The target was large ribosomal subunit protein uL23 from Puniceicoccales: MAHAANILIEPLLTEKATEAQSNLNQYTFKVMPHANATAIKQAIEEQFEVKVEAVQTVNVKPKFKMNRMRRGVIARRTPYKKAIVRLKEGQTIELV

The starting binder was a nanobody (VHH): EVQLVESGGGLVQAGGSLRLSCVASGILSDNSWLAWYRQPPGNERDWVATIVRRYATYADSVKGRFTVSRDNAKNTLYLQMNSLEPEDTATYYCWDSRRRIWGQGTLVTVSS

Structure prediction before any mutation:
């Protein structure tokens, strides 16, 4: 059975993501590449006991950086998926 | 290399309690999804509980009896198991979703 530990990798706590929490009640997570919006919604609702109004996923391509020691491969980040999750009004998750 | 080591398993009578520990050789992040799984003899590994920061969730079969917690200063994940039943007999494993690593497991046997 798929579960939050198998769908969600970690919250993203960039300045932009933190502002979205305060202003838009939106929370950003790095998720497994195979995760779809329904699975993400279920995992968040179960883990945090909240209601999710919307989930948007974004496939993020890493920016390639030069690393001559390893032909660039070591510095290259793997592609990842992030999820932007908006909660029902009045609900919050403490991630900071 | 980071390793997870479970301990605290043993033989206990039904209705008894045990506290399992999972010690990491590296620093545990507050934002890692940490979980307990168990594998009953001859069966597949089943999910038990997951914790991220202060948020914990549990399989229906253990709700109200088991409590997951963490002590980041000691790099340790805990599972407090109360009101144990023979059906709780299994090897218990900890899991770190960020590093995608398992511990070696600790055996819990509950006798009637």
């Amino acid at each position: 059975m798929a579960h939050a530990a198998n769908i969600l990798i970690e919250p993203l706590l960039t300045e932009k993501a933190t502002e979205a929490q305060s202003n838009l009640n939106q929370y950003t997570f790095k998720v497994m590449p195979h995760a779809n919006a329904t699975a993400i919604k279920q995992a968040i609702e179960e883990q945090f006991e909240v209601k999710v109004e919307a989930v948007q996923t974004v496939n993020v391509k890493p920016k390639f950086k030069m690393n001559r020691m390893r032909r660039g491969v070591i510095a290259r980040r793997t592609p990842y998926k992030k999820a932007i999750v908006r909660l029902k009004e009045g609900q919050t998750i403490e991630l900071v | 290399e980071v390793q997870l080591v479970e301990s605290g398993g043993g033989l206990v009578q039904a209705g008894g309690s045990l506290r399992l520990s999972c010690v990491a050789s590296g620093i545990l992040s507050d934002n890692s999804w940490l979980a307990w799984y168990r594998q009953p003899p001859g069966n597949e590994r089943d999910w038990v509980a997951t914790i991220v920061r202060r948020y914990a969730t549990y399989a229906d079969s253990v709700k109200g009896r088991f409590t997951v917690s963490r002590d980041n200063a000691k790099n340790t994940l805990y599972l407090q198991m109360n009101s144990l039943e023979p059906e709780d007999t299994a090897t218990y494993y900890c899991w770190d979703s960020r590093r995608r690593i398992w511990g070696q497991g600790t055996l819990v046997t509950v006798s009637s």

The site combined helical target residues (A4 to N6, E46 to F48), strand residues (I9 to P11, F29) and loops, including the tail from T92 to V96. Numbering runs sequentially along each chain rather than by an antibody scheme. Binding was never measured; every structure and outcome below was computed. Each round modified the current lead, the best design so far, and was compared with it.

## Round 1: R98→S

R98→S seemed to leave predicted affinity about intact. In CDR3, R98 had lain against target E10 and formed a salt bridge with it, whereas serine hydrogen-bonded to the backbone of target I9. Either the new bond compensated or the salt bridge was worth little. The starting design remained the current lead.

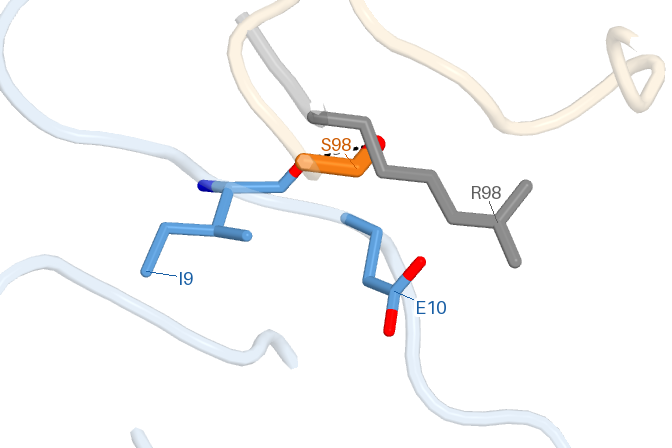
R98→S beside target I9 and E10, with the old side chain gray, the new one orange and target residues blue. Dashes in these pictures mark polar contacts in a single prediction; the text goes by what most predictions agree on, which may be fewer bonds.

## Round 2: W33→F

For the W33→F variant, predicted affinity rose sharply. This CDR1 residue kept its contacts with target A4, L8, I9, E10, F29 and F48, but gave up target P11 and a hydrogen bond to target Q47. Binder R100 also left target M32. Lost contacts do not explain a gain, but the smaller, wholly nonpolar ring may have fitted this largely hydrophobic patch better. The swap was carried forward.

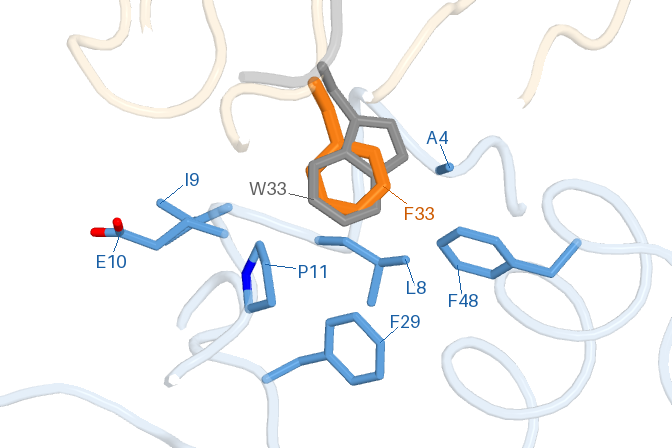
W33→F among target A4, L8, I9, E10, P11, F29 and F48.

## Round 3: N31→S + T57→S + S97→V

As a result of N31→S + T57→S + S97→V, affinity was gained in the model. Position 31 stayed against target P11. In CDR2, S57 added contact with target E46 and a hydrogen bond to target Q47. In CDR3, V97 traded serine's bonds to the backbone of target L8 and I9 for nonpolar contact with target A5.

Elsewhere, binder F33 regained target P11, the backbone of binder T50 bonded to target Q47, and binder W95 lost a bond to target A5. No single swap could be credited, and all three entered the current lead.

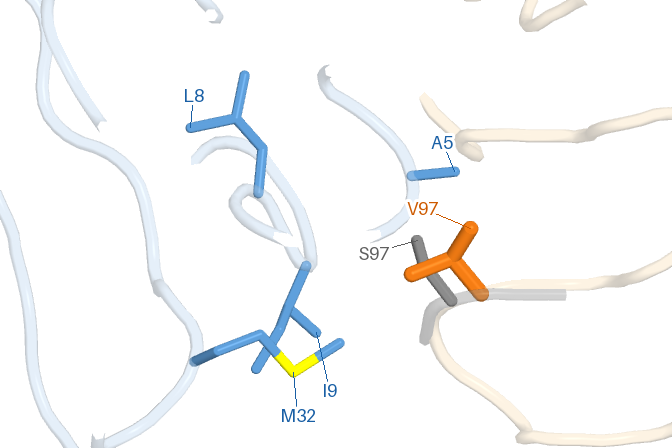
S97→V near target A5, L8, I9 and M32.

## Round 4: V52→S + R98→G

The verdict on V52→S + R98→G was a severely impaired binder, by prediction. V52 in CDR2 had rested against target Q47 and F48, while serine only hydrogen-bonded to Q47. The binder shifted to another pose, in which G98 merely grazed target L13 and L95, in place of arginine's contacts with target I9 and E10. Lost nonpolar packing or a more flexible CDR3 could have been responsible. Neither swap was kept.

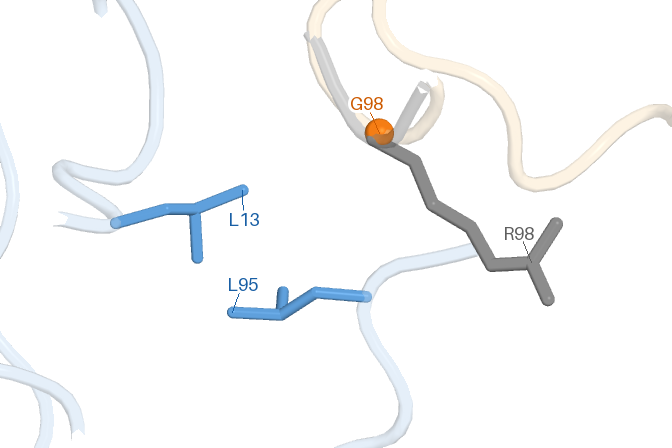
R98→G near target L13 and L95, with the old binder superposed on the new pose.

## Round 5: S31→D + V52→T + S57→P

In the S31→D + V52→T + S57→P variant, the modelled interaction was greatly weakened. No reliable pose emerged, so only the old contacts offered clues. Aspartate brought charge to a position touching target P11, threonine added a hydroxyl beside target F48, and proline removed the hydroxyl that could bond to target Q47. The effects could not be separated, and the current lead stood.

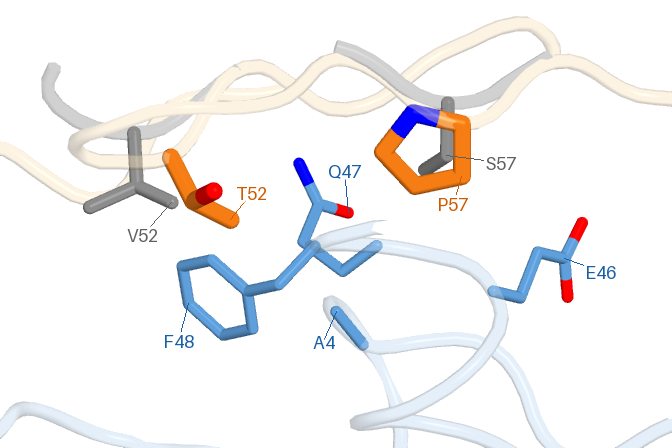
S57→P and V52→T near target A4, E46, Q47 and F48, with the variant placed in the earlier pose.

## Round 6: F33→L + V52→G

F33→L + V52→G was evaluated for predicted binding, and the call was strongly unfavorable. The variant could not be placed with confidence. Both original side chains had touched target F48, so losing the ring and the valine together may have left that hydrophobic surface poorly covered. The pair was discarded.

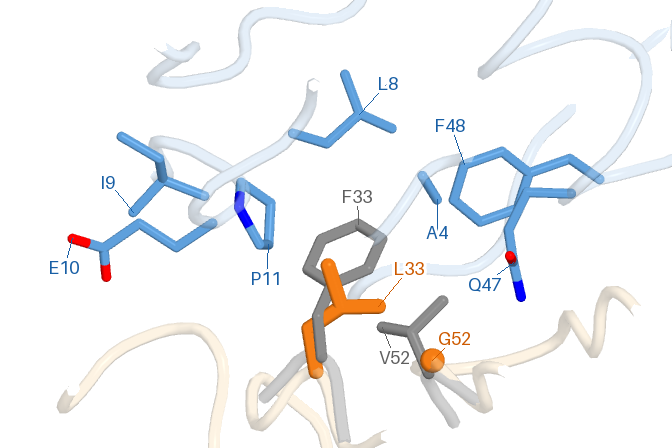
F33→L and V52→G near target A4, L8 to P11, Q47 and F48, with the variant placed in the earlier pose.

## Round 7: Y55→R

Y55→R seemed to diminish predicted affinity greatly. Y55 in CDR2 had bonded through its backbone to target Q47, lain against target F48, I93 and E94, and hydrogen-bonded to the backbone of E94. Arginine kept only the Q47 and F48 contacts, while binder F33 replaced binder V52 against Q47. A flexible, charged chain apparently could not stand in for a rigid ring reaching the target's tail. Tyrosine stayed.

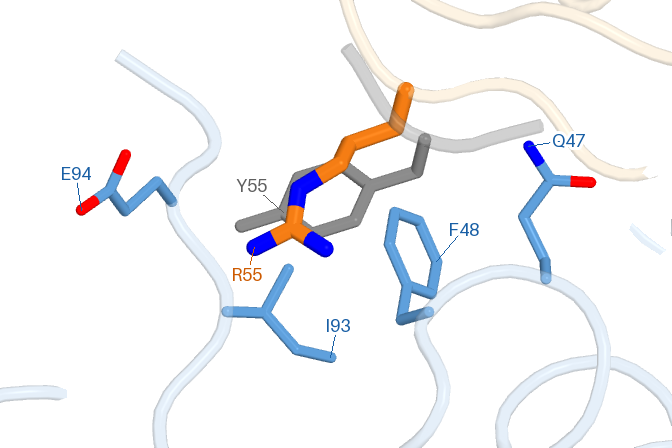
Y55→R beside target Q47, F48, I93 and E94.

## Round 8: Y55→E + A56→N

For the Y55→E + A56→N variant, computed affinity fell steeply, and no dependable pose was found. Glutamate removed the ring and would have put negative charge near target E94. A56 had only brushed target Q47, and the part played by asparagine was unclear. Both swaps were dropped.

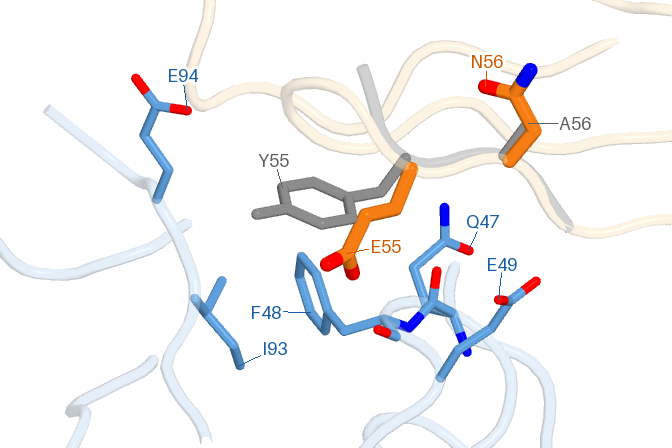
Y55→E and A56→N near target Q47, F48, E49, I93 and E94, with the variant placed in the earlier pose.

## Round 9: T50→V

With T50→V, predicted affinity was essentially neither gained nor lost. Valine, similar in shape to threonine, kept this CDR2 position's contact with target A5 and its backbone bond to target Q47, though it no longer packed against Q47. The hydroxyl therefore appeared dispensable. The current lead retained T50.

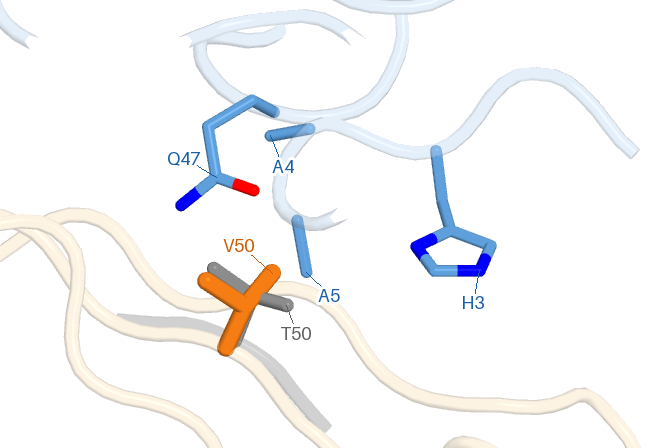
T50→V beside target H3, A4, A5 and Q47.

## Round 10: A56→R

For A56→R, the computed verdict was a badly impaired binder, without a trustworthy pose. Alanine's faint contact with target Q47 did not explain so large an effect. A long, charged side chain may have crowded the interface or disturbed CDR2 next to binder Y55. Alanine stayed.

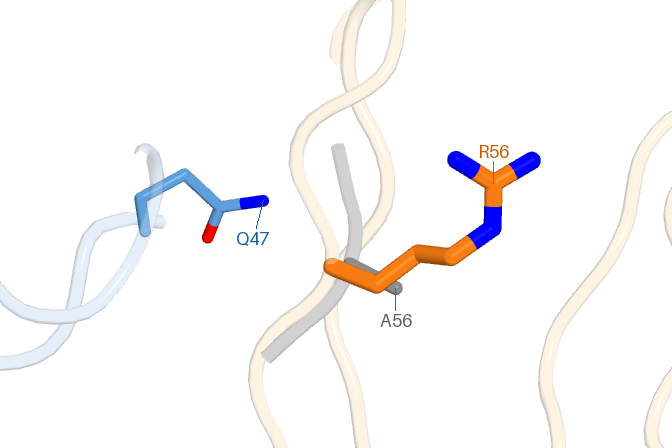
A56→R near target Q47, with the variant placed in the earlier pose.

## Round 11: S31→N + Y55→P

In the S31→N + Y55→P variant, the predicted interaction was much weakened, and the pose became uncertain. Asparagine had already sat against target P11 in earlier leads, making proline the likelier cause. Proline lacks both the aromatic ring and a backbone NH, so it may have cost the bond to target Q47 as well as the tail contacts. Neither swap was retained.

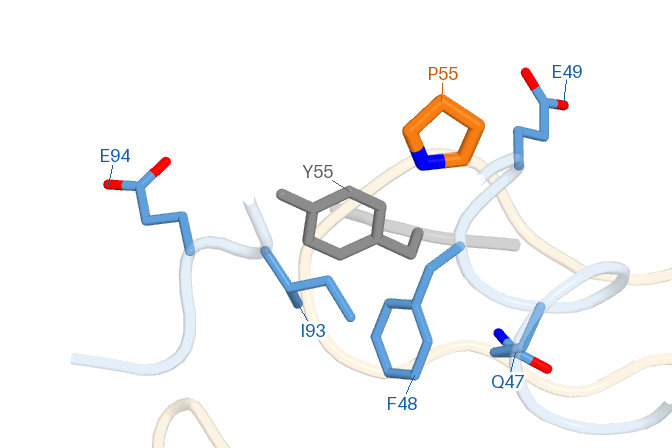
Y55→P near target Q47, F48, E49, I93 and E94, with the variant placed in the earlier pose.

## Round 12: Y55→S

Y55→S was assessed, and the predicted effect on binding was very unfavorable. Serine still touched target F48, kept the backbone bond to target Q47 and added a bond to that residue's backbone. However, it lost target I93 and E94, and binder R54 lost its salt bridge to E94. Like arginine, serine failed to hold the tail, suggesting that a hydroxyl without the ring's reach was insufficient. The current lead was unchanged.

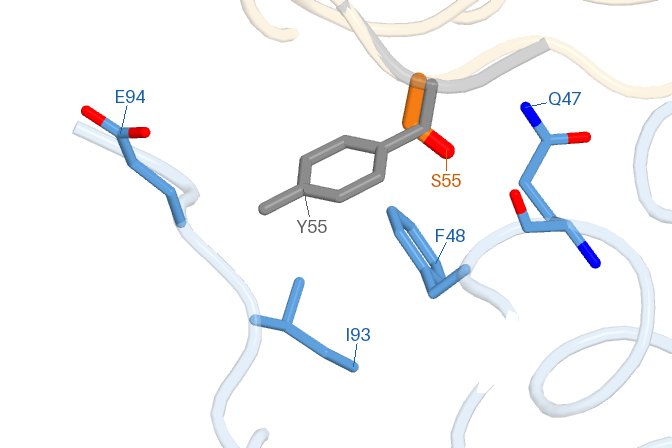
Y55→S beside target Q47, F48, I93 and E94.

## Round 13: S32→D + R53→Y

S32→D + R53→Y appeared to enhance modelled affinity. Position 32 in CDR1 had no persistent target contact before or after. In CDR2, R53 had touched target L95 and V96 and hydrogen-bonded to the backbone of target E94 to V96. Tyrosine gave up those bonds, kept the packing and reached target P11, which binder F33 released. A ring plausibly suited these nonpolar residues, although an indirect contribution from D32 could not be excluded. Both swaps were carried forward.

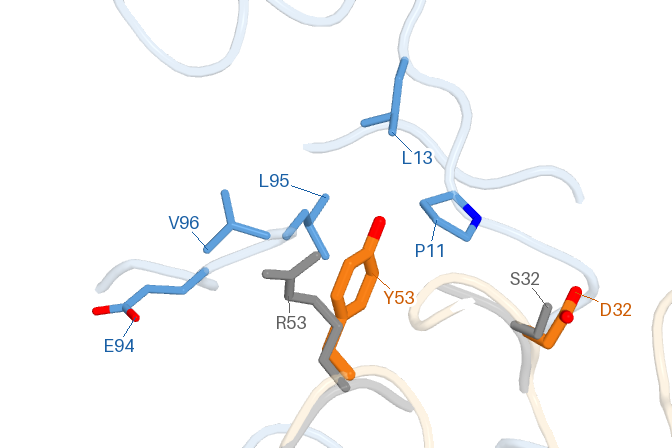
R53→Y and S32→D near target P11, L13, E94, L95 and V96.

## Round 14: V97→N

For the V97→N variant, expected affinity fell. Valine had nestled against target A5 and I9. Asparagine kept A5, lost I9 and bonded to the backbone of target A5 and L8. Polar groups must shed water to form such bonds, which may be why they did not repay the lost packing. Valine stayed.

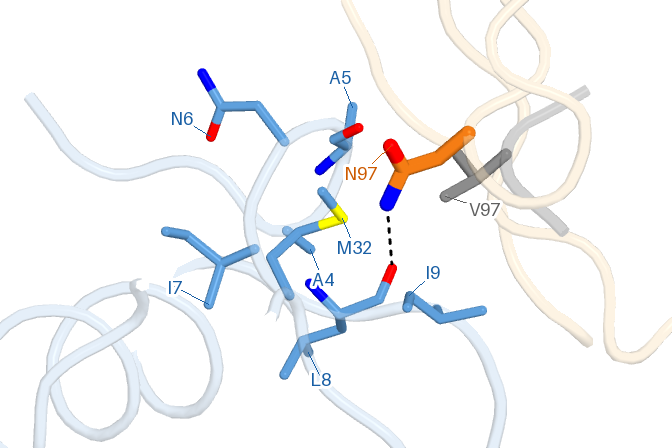
V97→N beside target A4 to I9 and M32.

## Round 15: T50→D

As a result of T50→D, much predicted affinity was lost. Aspartate touched target A5 and hydrogen-bonded to its backbone and to target Q47, replacing threonine's packing and backbone bond with Q47. Meanwhile, binder F33 lost target F29 and F48, and binder S57 lost target E46. Since valine had been tolerated here, a partly buried charge probably unsettled the neighboring packing. The swap was rejected.

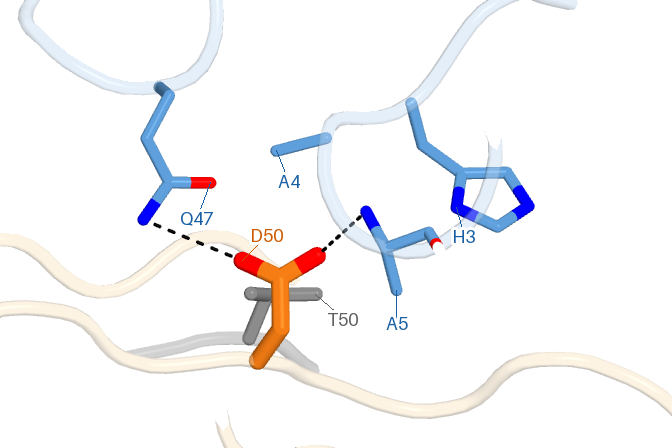
T50→D beside target H3, A4, A5 and Q47.

## Round 16: R54→L + Y55→L

The predicted verdict for R54→L + Y55→L was a heavily impaired binder. L54 lost the salt bridge to target E94 and made no lasting contact. L55 held target Q47 and F48 but not I93 or E94. Binder V52, S57 and R98 also lost packing against target Q47, E46 and E10, respectively. The result fitted the earlier losses at position 55, leaving the share due to R54 unknown. The pair was not kept.

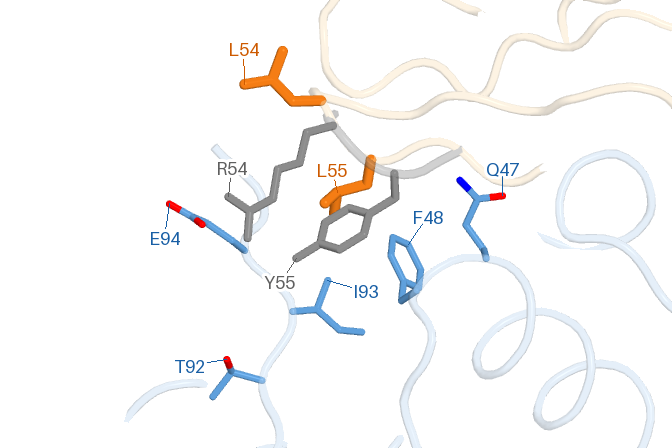
Y55→L and R54→L near target Q47, F48, T92, I93 and E94.

## Round 17: F33→S

In the F33→S variant, the computed interaction was drastically weakened. Serine replaced the ring's broad packing with hydrogen bonds to the backbone of target L8 and I9. Binder T50 gained target A4, while binder R98 lost target E10. Serine was presumably too small and polar to cover the patch, and phenylalanine stayed.

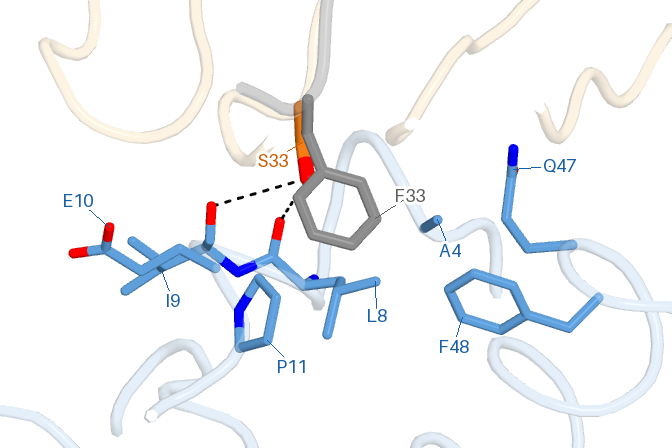
F33→S among target A4, L8 to P11, Q47 and F48.

## Round 18: F33→Y + Y53→N + R98→N

F33→Y + Y53→N + R98→N was evaluated, and the predicted effect on binding was strongly unfavorable. The binder adopted a different pose. Y33 left the original patch for target L13, Q21 and Y27, and N98 left target I9 and E10 to bond with Q21. N53 lost target P11 but kept L95 and V96, bonding to the latter's backbone. The added hydroxyl at 33 may have suited the hydrophobic patch poorly, but the three swaps were not tested separately. None was kept.

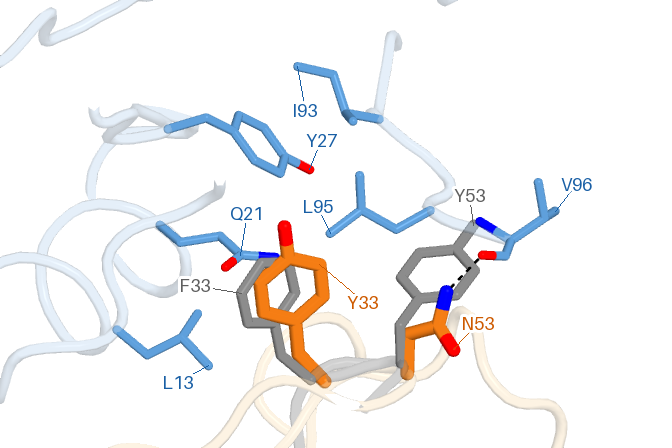
F33→Y and Y53→N near target L13, Q21, Y27, I93, L95 and V96, with the old binder superposed on the new pose.

## The final design and its target

The best design overall came from round 13 and carried N31→S + S32→D + W33→F + R53→Y + T57→S + S97→V. Its interface was modelled with confidence, and it was predicted to bind far better than the start.

Its sequence was: EVQLVESGGGLVQAGGSLRLSCVASGILSDSDFLAWYRQPPGNERDWVATIVYRYASYADSVKGRFTVSRDNAKNTLYLQMNSLEPEDTATYYCWDVRRRIWGQGTLVTVSS

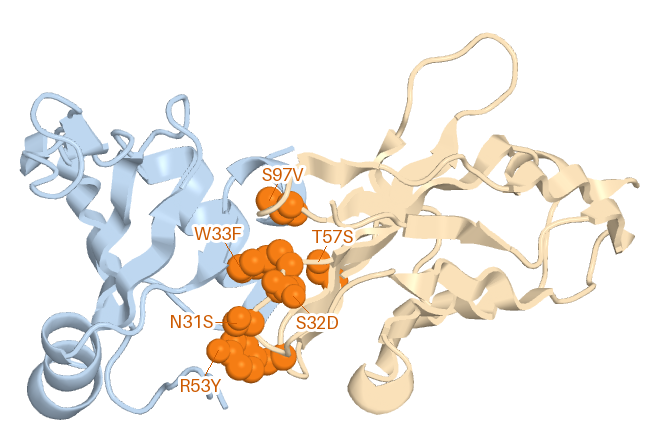
The final complex, with the target pale blue, the binder pale orange and side chains that differ from the start as orange spheres.

The predictions favored two aromatic anchors on the binder. Phenylalanine at 33 covered the patch around target L8, I9, F29 and F48, doing much better than tryptophan or serine. Tyrosine at 55 linked target Q47 and F48 to I93 and E94, and every variant lacking it fared far worse.

Around these anchors, the predictions favored valine at binder 97 against target A5 and I9, a compact uncharged side chain at 50, and alanine over arginine at 56. Support for binder Y53 against target P11, L95 and V96, and for V52, R54 and S57, came only from combined swaps. Binder R98 accepted serine in the starting design. The changes to avoid were charge at 50, bulky charge at 56, and giving up nonpolar packing for extra hydrogen bonds at 33, 55 or 97.